The target was ribosomal RNA small subunit methyltransferase I from Bacillota. Its site comprised a helix, a neighbouring strand and adjoining loops, which a 68-residue minibinder faced with four strands. Nothing here was measured: every structure and every effect on binding was a computed prediction.

Target sequence: MIYFCPTPIGNLSDITMRTLEVFEKVDLIACEDTRVTMKLLSHFNIKKQLIAYHKFNEREKAEELIELSKEKDIALVSDAGMPGISDPGAVLATELIKSGVEFNVLPGANAATVALINSGLNTDHFLFYGFLNSKSSARLKELDTLKSFPYTMIFYEAPHRILKVLEDMKTVFGDRNVSVSRELTKMYETTYRGKISEVIESIHEKGEFVIVVEGNTKEEEFDVRALLIEKISNGVKPSQAVKKVSAETGINKNEVYKVSLELKENGDA

Starting binder sequence: GRRIRRIVLSDDLEVNIYDSDDEVIMYASYRTDDGDWNAYPVPPVREDDDEVVYRLGGYRFTVDRDDN

The target's helix presented Thr34, Arg35, Met38, Lys39, Ser42 and His43, and a loop from Asn45 to Gln49 led into its strand, Leu50 to Ala52. All mutations were in the binder, and the residues they touched were the target's. Each mutant was built on and compared with the baseline, meaning the best design up to that point.

The first mutant, R6W/N38F, replaced Arg6, which lay near the like charge of target Arg35, and Asn38, which rested on Ile51 and hydrogen-bonded to the Ala52 backbone. It was predicted to diminish binding. Trp6 only grazed Arg35, and Phe38 kept Ile51 but lost the hydrogen bond, which a phenyl ring cannot make. Binder Trp37 shifted its backbone bond from target Thr34 to Ala52, suggesting a disturbed strand edge.

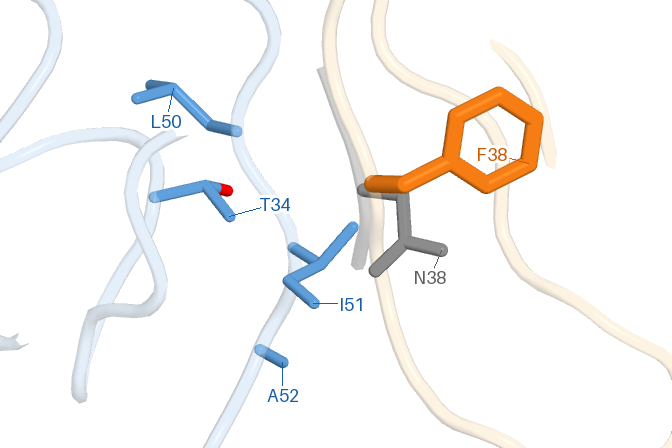
N38F beside target Thr34, Leu50, Ile51 and Ala52, with the old side chain gray, the new one orange and target residues blue. These views use one predicted model apiece and draw its polar contacts as dashes; the description keeps to bonds found in a majority of the models.

Y18Q/E23V changed Tyr18, which lay across target Met38, Lys39 and Ser42 from the second strand, and Glu23, which touched Asn45 from the third. Predicted binding diminished. Gln18 hydrogen-bonded to Ser42 but no longer reached Lys39, while Val23 still met Asn45. A flexible amide may have covered the helix less well than a ring.

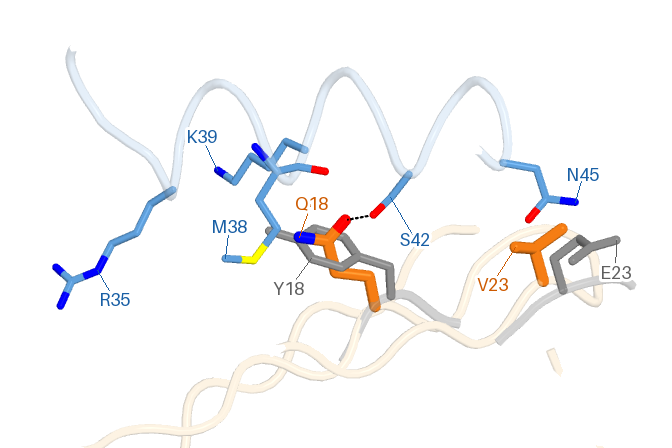
Y18Q/E23V with target Met38, Lys39, Ser42 and Asn45.

In I4E/Y18F, the same tyrosine was changed along with first-strand Ile4, which leaned on target Lys39. The pair was predicted to boost binding and became the baseline. Phe18 kept the tyrosine's contacts, so the hydroxyl appeared dispensable, while Glu4 only brushed Lys39. An acid near this basic helix may have helped, but the contacts did not clearly explain the gain.

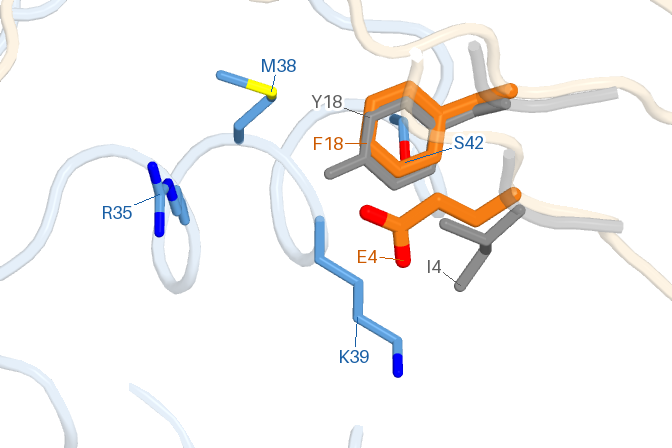
I4E/Y18F with target Arg35, Met38, Lys39 and Ser42.

I25V/Y27R altered the third strand, where Ile25 touched target Ser42, Asn45 and Lys47, and Tyr27 lay against Met38 and hydrogen-bonded to the Ile46 backbone. The mutations were predicted to diminish binding sharply, and the mutant could not be placed reliably on the target. Trading an aromatic ring for a positive charge near a lysine-bearing loop was a plausible cause.

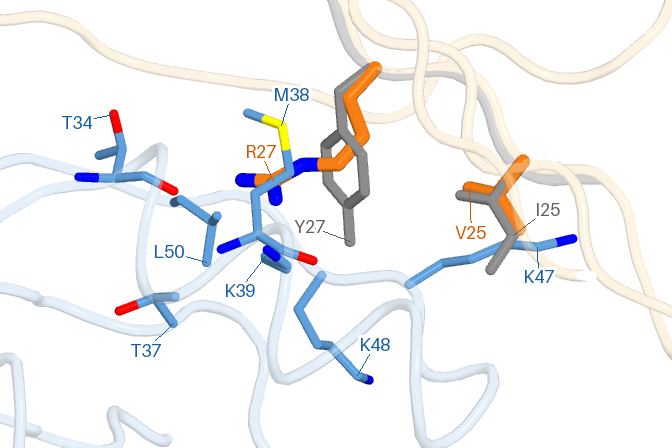
I25V/Y27R laid onto the baseline's pose, with target Met38, Lys47, Lys48 and Leu50.

N16G/S29T involved two neighbours of target Met38: Asn16 pressed against it from the second strand, and Ser29 just reached it from the third. This mutant was predicted to diminish binding. Gly16 made no lasting contact and Thr29 only skimmed Thr34 and Met38, although binder Asp36 gained a hydrogen bond to Asn57. Glycine probably left the methionine less covered and may have loosened the strand.

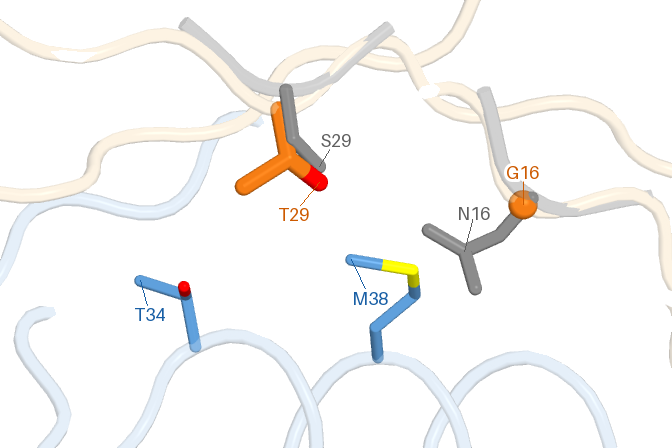
N16G/S29T with target Thr34 and Met38.

F18K/A39R replaced Phe18, over the target helix, and fourth-strand Ala39, which sat against target Leu50 and paired with it backbone to backbone. Predicted binding was greatly diminished, and no dependable bound structure emerged. Both mutations brought positive charge to an already basic surface, and arginine was probably too large for the alanine's space.

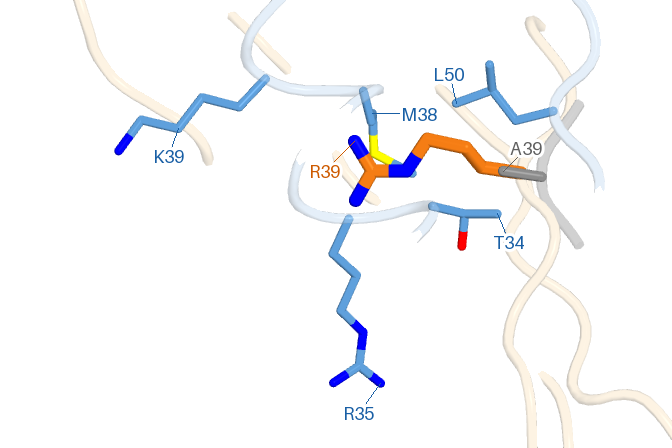
A39R laid onto the baseline's pose, with target Thr34, Arg35, Met38 and Leu50.

E23N/D34R removed two binder acids. In the baseline, Glu23 touched target Asn45 and formed a salt bridge with Lys47, whereas Asp34, in a loop, had no persistent partner. The pair was predicted to diminish binding severely. With no trustworthy pose to inspect, the shift toward positive charge offered a likely explanation.

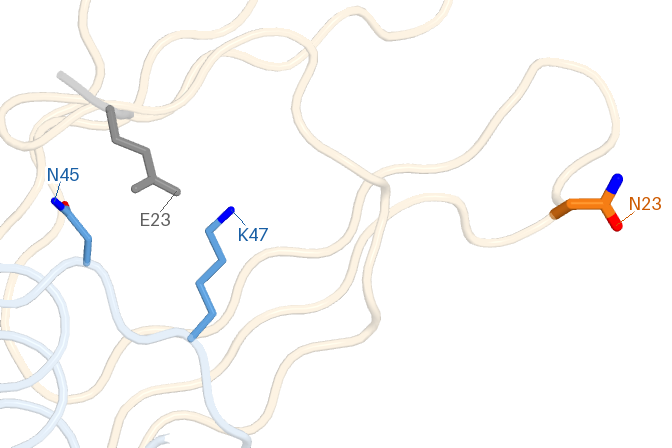
E23N laid onto the baseline's pose, with target Asn45 and Lys47.

F18L/Y27R exchanged both aromatic residues that rested on target Met38, including the tyrosine bonded to the Ile46 backbone. Binding diminished steeply in the prediction, and the binder's position was uncertain. Y27R had now appeared in two such mutants, which implicated it, although the loss of the Phe18 ring could also have contributed.

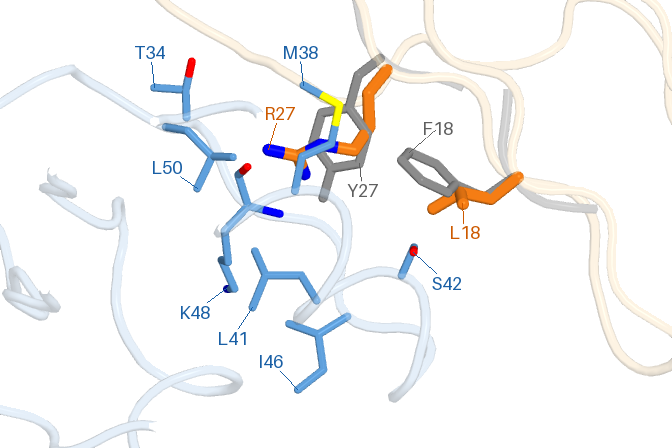
F18L/Y27R laid onto the baseline's pose, with target Met38, Ser42, Ile46 and Leu50.

N38Y/A39T changed the fourth strand where Asn38 met target Ile51 and Ala52, and Ala39 met Leu50. It was predicted to diminish binding greatly. Tyr38 hydrogen-bonded to Gln49 instead of the Ala52 backbone, while Thr39 kept the Leu50 pairing, touched Met38 and bonded to Thr34. These additions apparently could not offset the lost bond or the extra bulk between the chains.

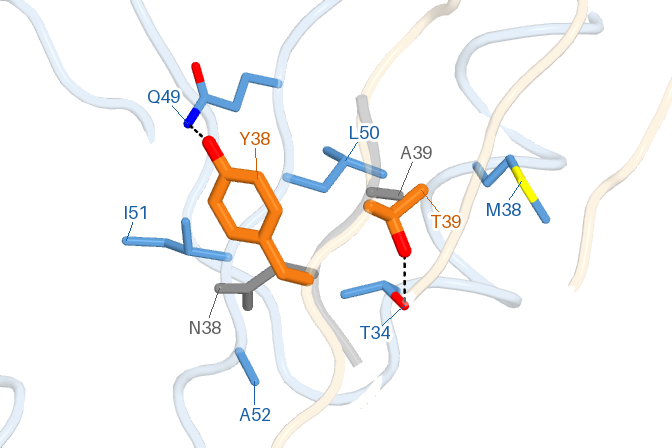
N38Y/A39T with target Thr34, Met38, Gln49, Leu50, Ile51 and Ala52.

R6K/E23A replaced Arg6, which lay against target Arg35, and Glu23, the partner of Asn45 and Lys47. Predicted binding was essentially unchanged, and the baseline was retained. Lys6 preserved the like-charge pairing, and Ala23 barely reached Asn45. The Lys47 salt bridge thus seemed dispensable, pointing to D34R or overall charge as the likelier problem in E23N/D34R.

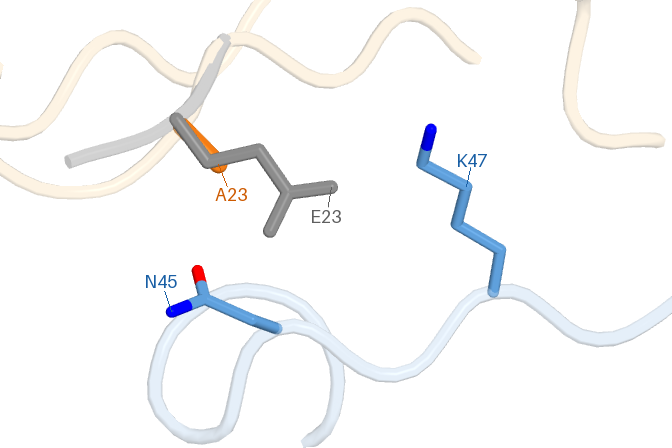
E23A with target Asn45 and Lys47.

E4K/P41K put lysines in place of Glu4, at the fringe of target Lys39, and fourth-strand Pro41, which nestled against Lys47 and Lys48. The mutations were predicted to diminish binding drastically, leaving no reliable pose. Each new lysine would have faced target lysines, so repulsion was likely, perhaps compounded by losing the proline's rigid surface.

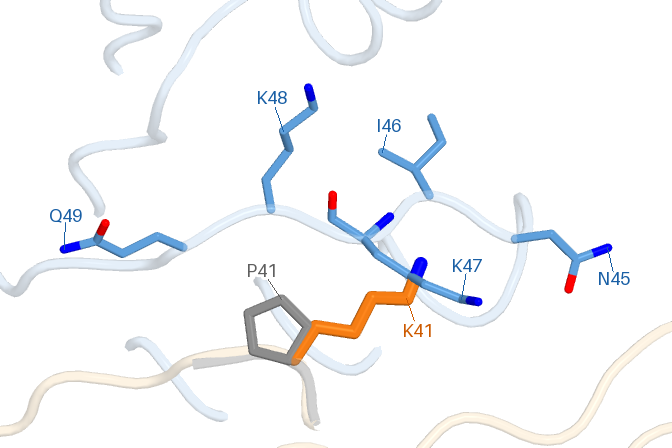
P41K laid onto the baseline's pose, with the target loop from Asn45 to Gln49.

R2M/I25V changed first-strand Arg2, which hydrogen-bonded to target Asn45 and the Ser42 backbone, and shortened Ile25 beside Ser42, Asn45 and Lys47. The prediction was about level with the baseline, so neither mutation was kept. Met2 settled against Ser42 and His43, while Val25 retained only Lys47. New packing may have balanced the lost contacts, and the tolerance of valine here further implicated Y27R in I25V/Y27R.

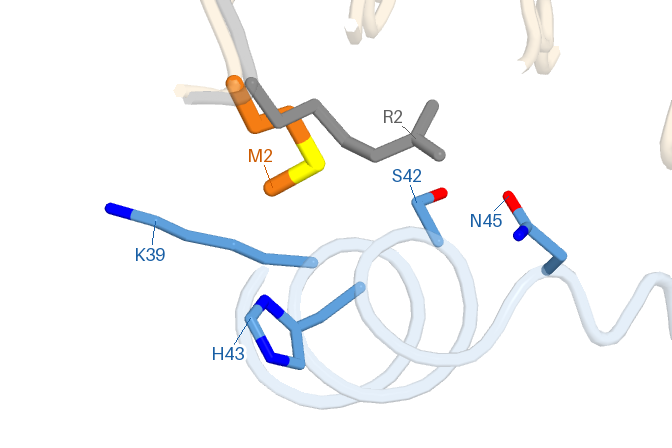
R2M with target Lys39, Ser42, His43 and Asn45.

R6E/A39L reversed the charge of Arg6, next to target Arg35, and enlarged Ala39, next to Leu50. Together they were predicted to diminish binding strongly. Yet Glu6 formed a salt bridge with Arg35, and Leu39 kept the Leu50 pairing while reaching Thr34 and Met38, so the contacts did not explain the loss. All three mutants that enlarged Ala39 had fared badly, suggesting that the strands needed a small residue there to fit well.

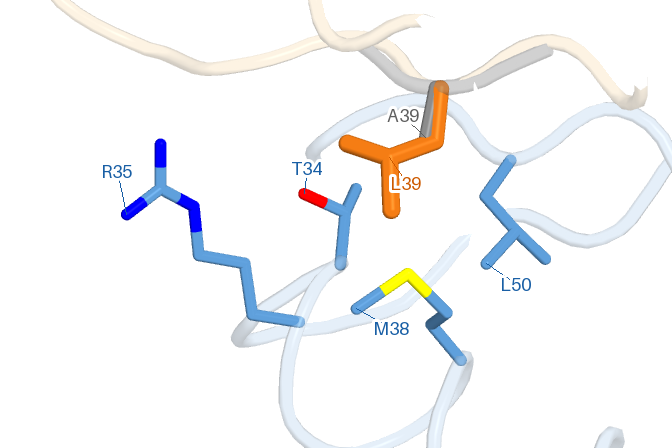
A39L with target Thr34, Arg35, Met38 and Leu50.

R2W/N16F substituted aromatic rings for Arg2, with its hydrogen bonds to target Ser42 and Asn45, and Asn16, which touched Met38. This mutant was predicted to boost binding and was carried forward as the baseline. Trp2 lay against Lys39 and His43 and hydrogen-bonded to Ser42, and Phe16 covered both Arg35 and Met38. Binder Asp36 also gained contacts with His54 and Asn57. The rings probably buried more of the helix, including the hydrocarbon stems of its basic residues, though their contributions could not be separated.

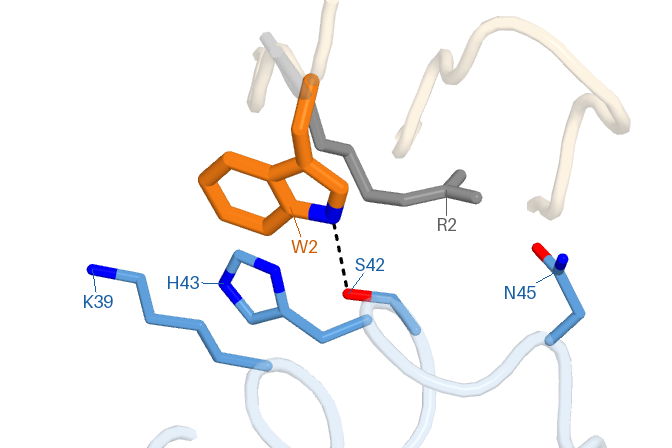
R2W with target Lys39, Ser42, His43 and Asn45.

E4Y/F16D replaced Glu4, by now salt-bridged to target Lys39, and Phe16, over Arg35 and Met38. Predicted binding diminished. Tyr4 touched Lys39 without pairing with its charge, Asp16 kept only Met38, and binder Trp2 lost its Lys39 contact and Ser42 bond. Swapping the places of acid and ring apparently matched the helix less well.

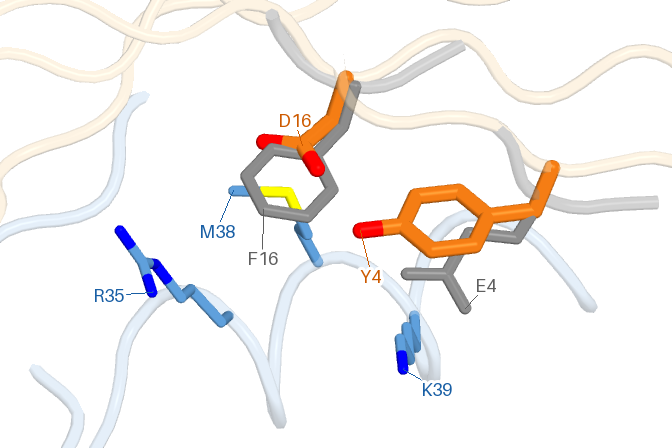
E4Y/F16D with target Arg35, Met38 and Lys39.

F16Y/S29F added a hydroxyl to Phe16, on target Arg35 and Met38, and enlarged Ser29, which scarcely reached Met38. The combination was predicted to diminish binding. Tyr16 gained a hydrogen bond to Arg35 and Phe29 touched Thr34, Arg35 and Met38, but binder Trp2 lost its hold on Lys39, Ser42 and His43. Bulk at one end of the helix may have tilted the binder away from the other.

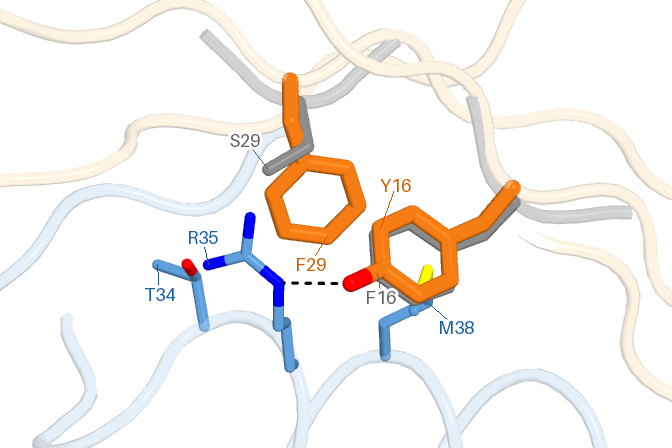
F16Y/S29F with target Thr34, Arg35 and Met38.

The best design overall carried R2W/I4E/N16F/Y18F. These mutations were predicted to boost binding greatly over the start, and the interface was modelled with confidence.

Final binder sequence: GWRERRIVLSDDLEVFIFDSDDEVIMYASYRTDDGDWNAYPVPPVREDDDEVVYRLGGYRFTVDRDDN

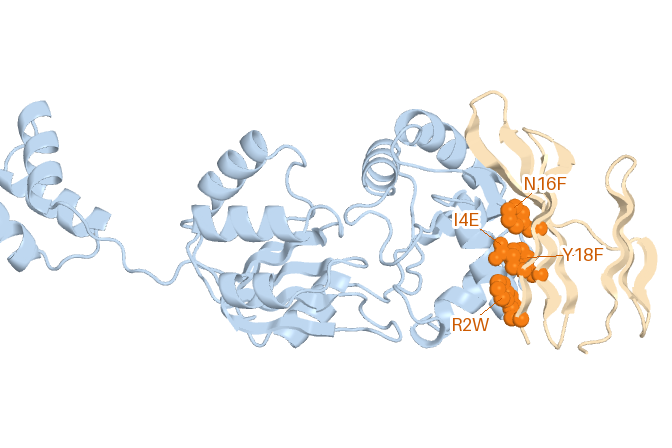
The final complex, with the target pale blue, the binder pale orange and side chains that differ from the start as orange spheres.

The predictions favored a binder that covered the target helix with aromatic side chains: Trp2 at target Lys39, Ser42 and His43, and Phe16, Phe18 and Tyr27 around Met38, with Tyr27 also bonding to the Ile46 backbone. Along the target strand, they favored a small Ala39 paired with Leu50 and a polar Asn38 bonded to Ala52. Binder Ile25 and Pro41 lay against the target loop, and the acids Glu4 and Glu14 met target Lys39 and Arg35. Binder positions 6, 23 and 25 appeared to tolerate modest changes.

Because mutations came in pairs, these assignments remained inferences. The predictions argued against adding positive charge opposite this basic site, removing the rings around target Met38, enlarging binder Ala39 or putting a ring in place of Asn38. They also disfavored bulk around binder positions 16 and 29 that gained local contacts at the expense of those farther along the helix.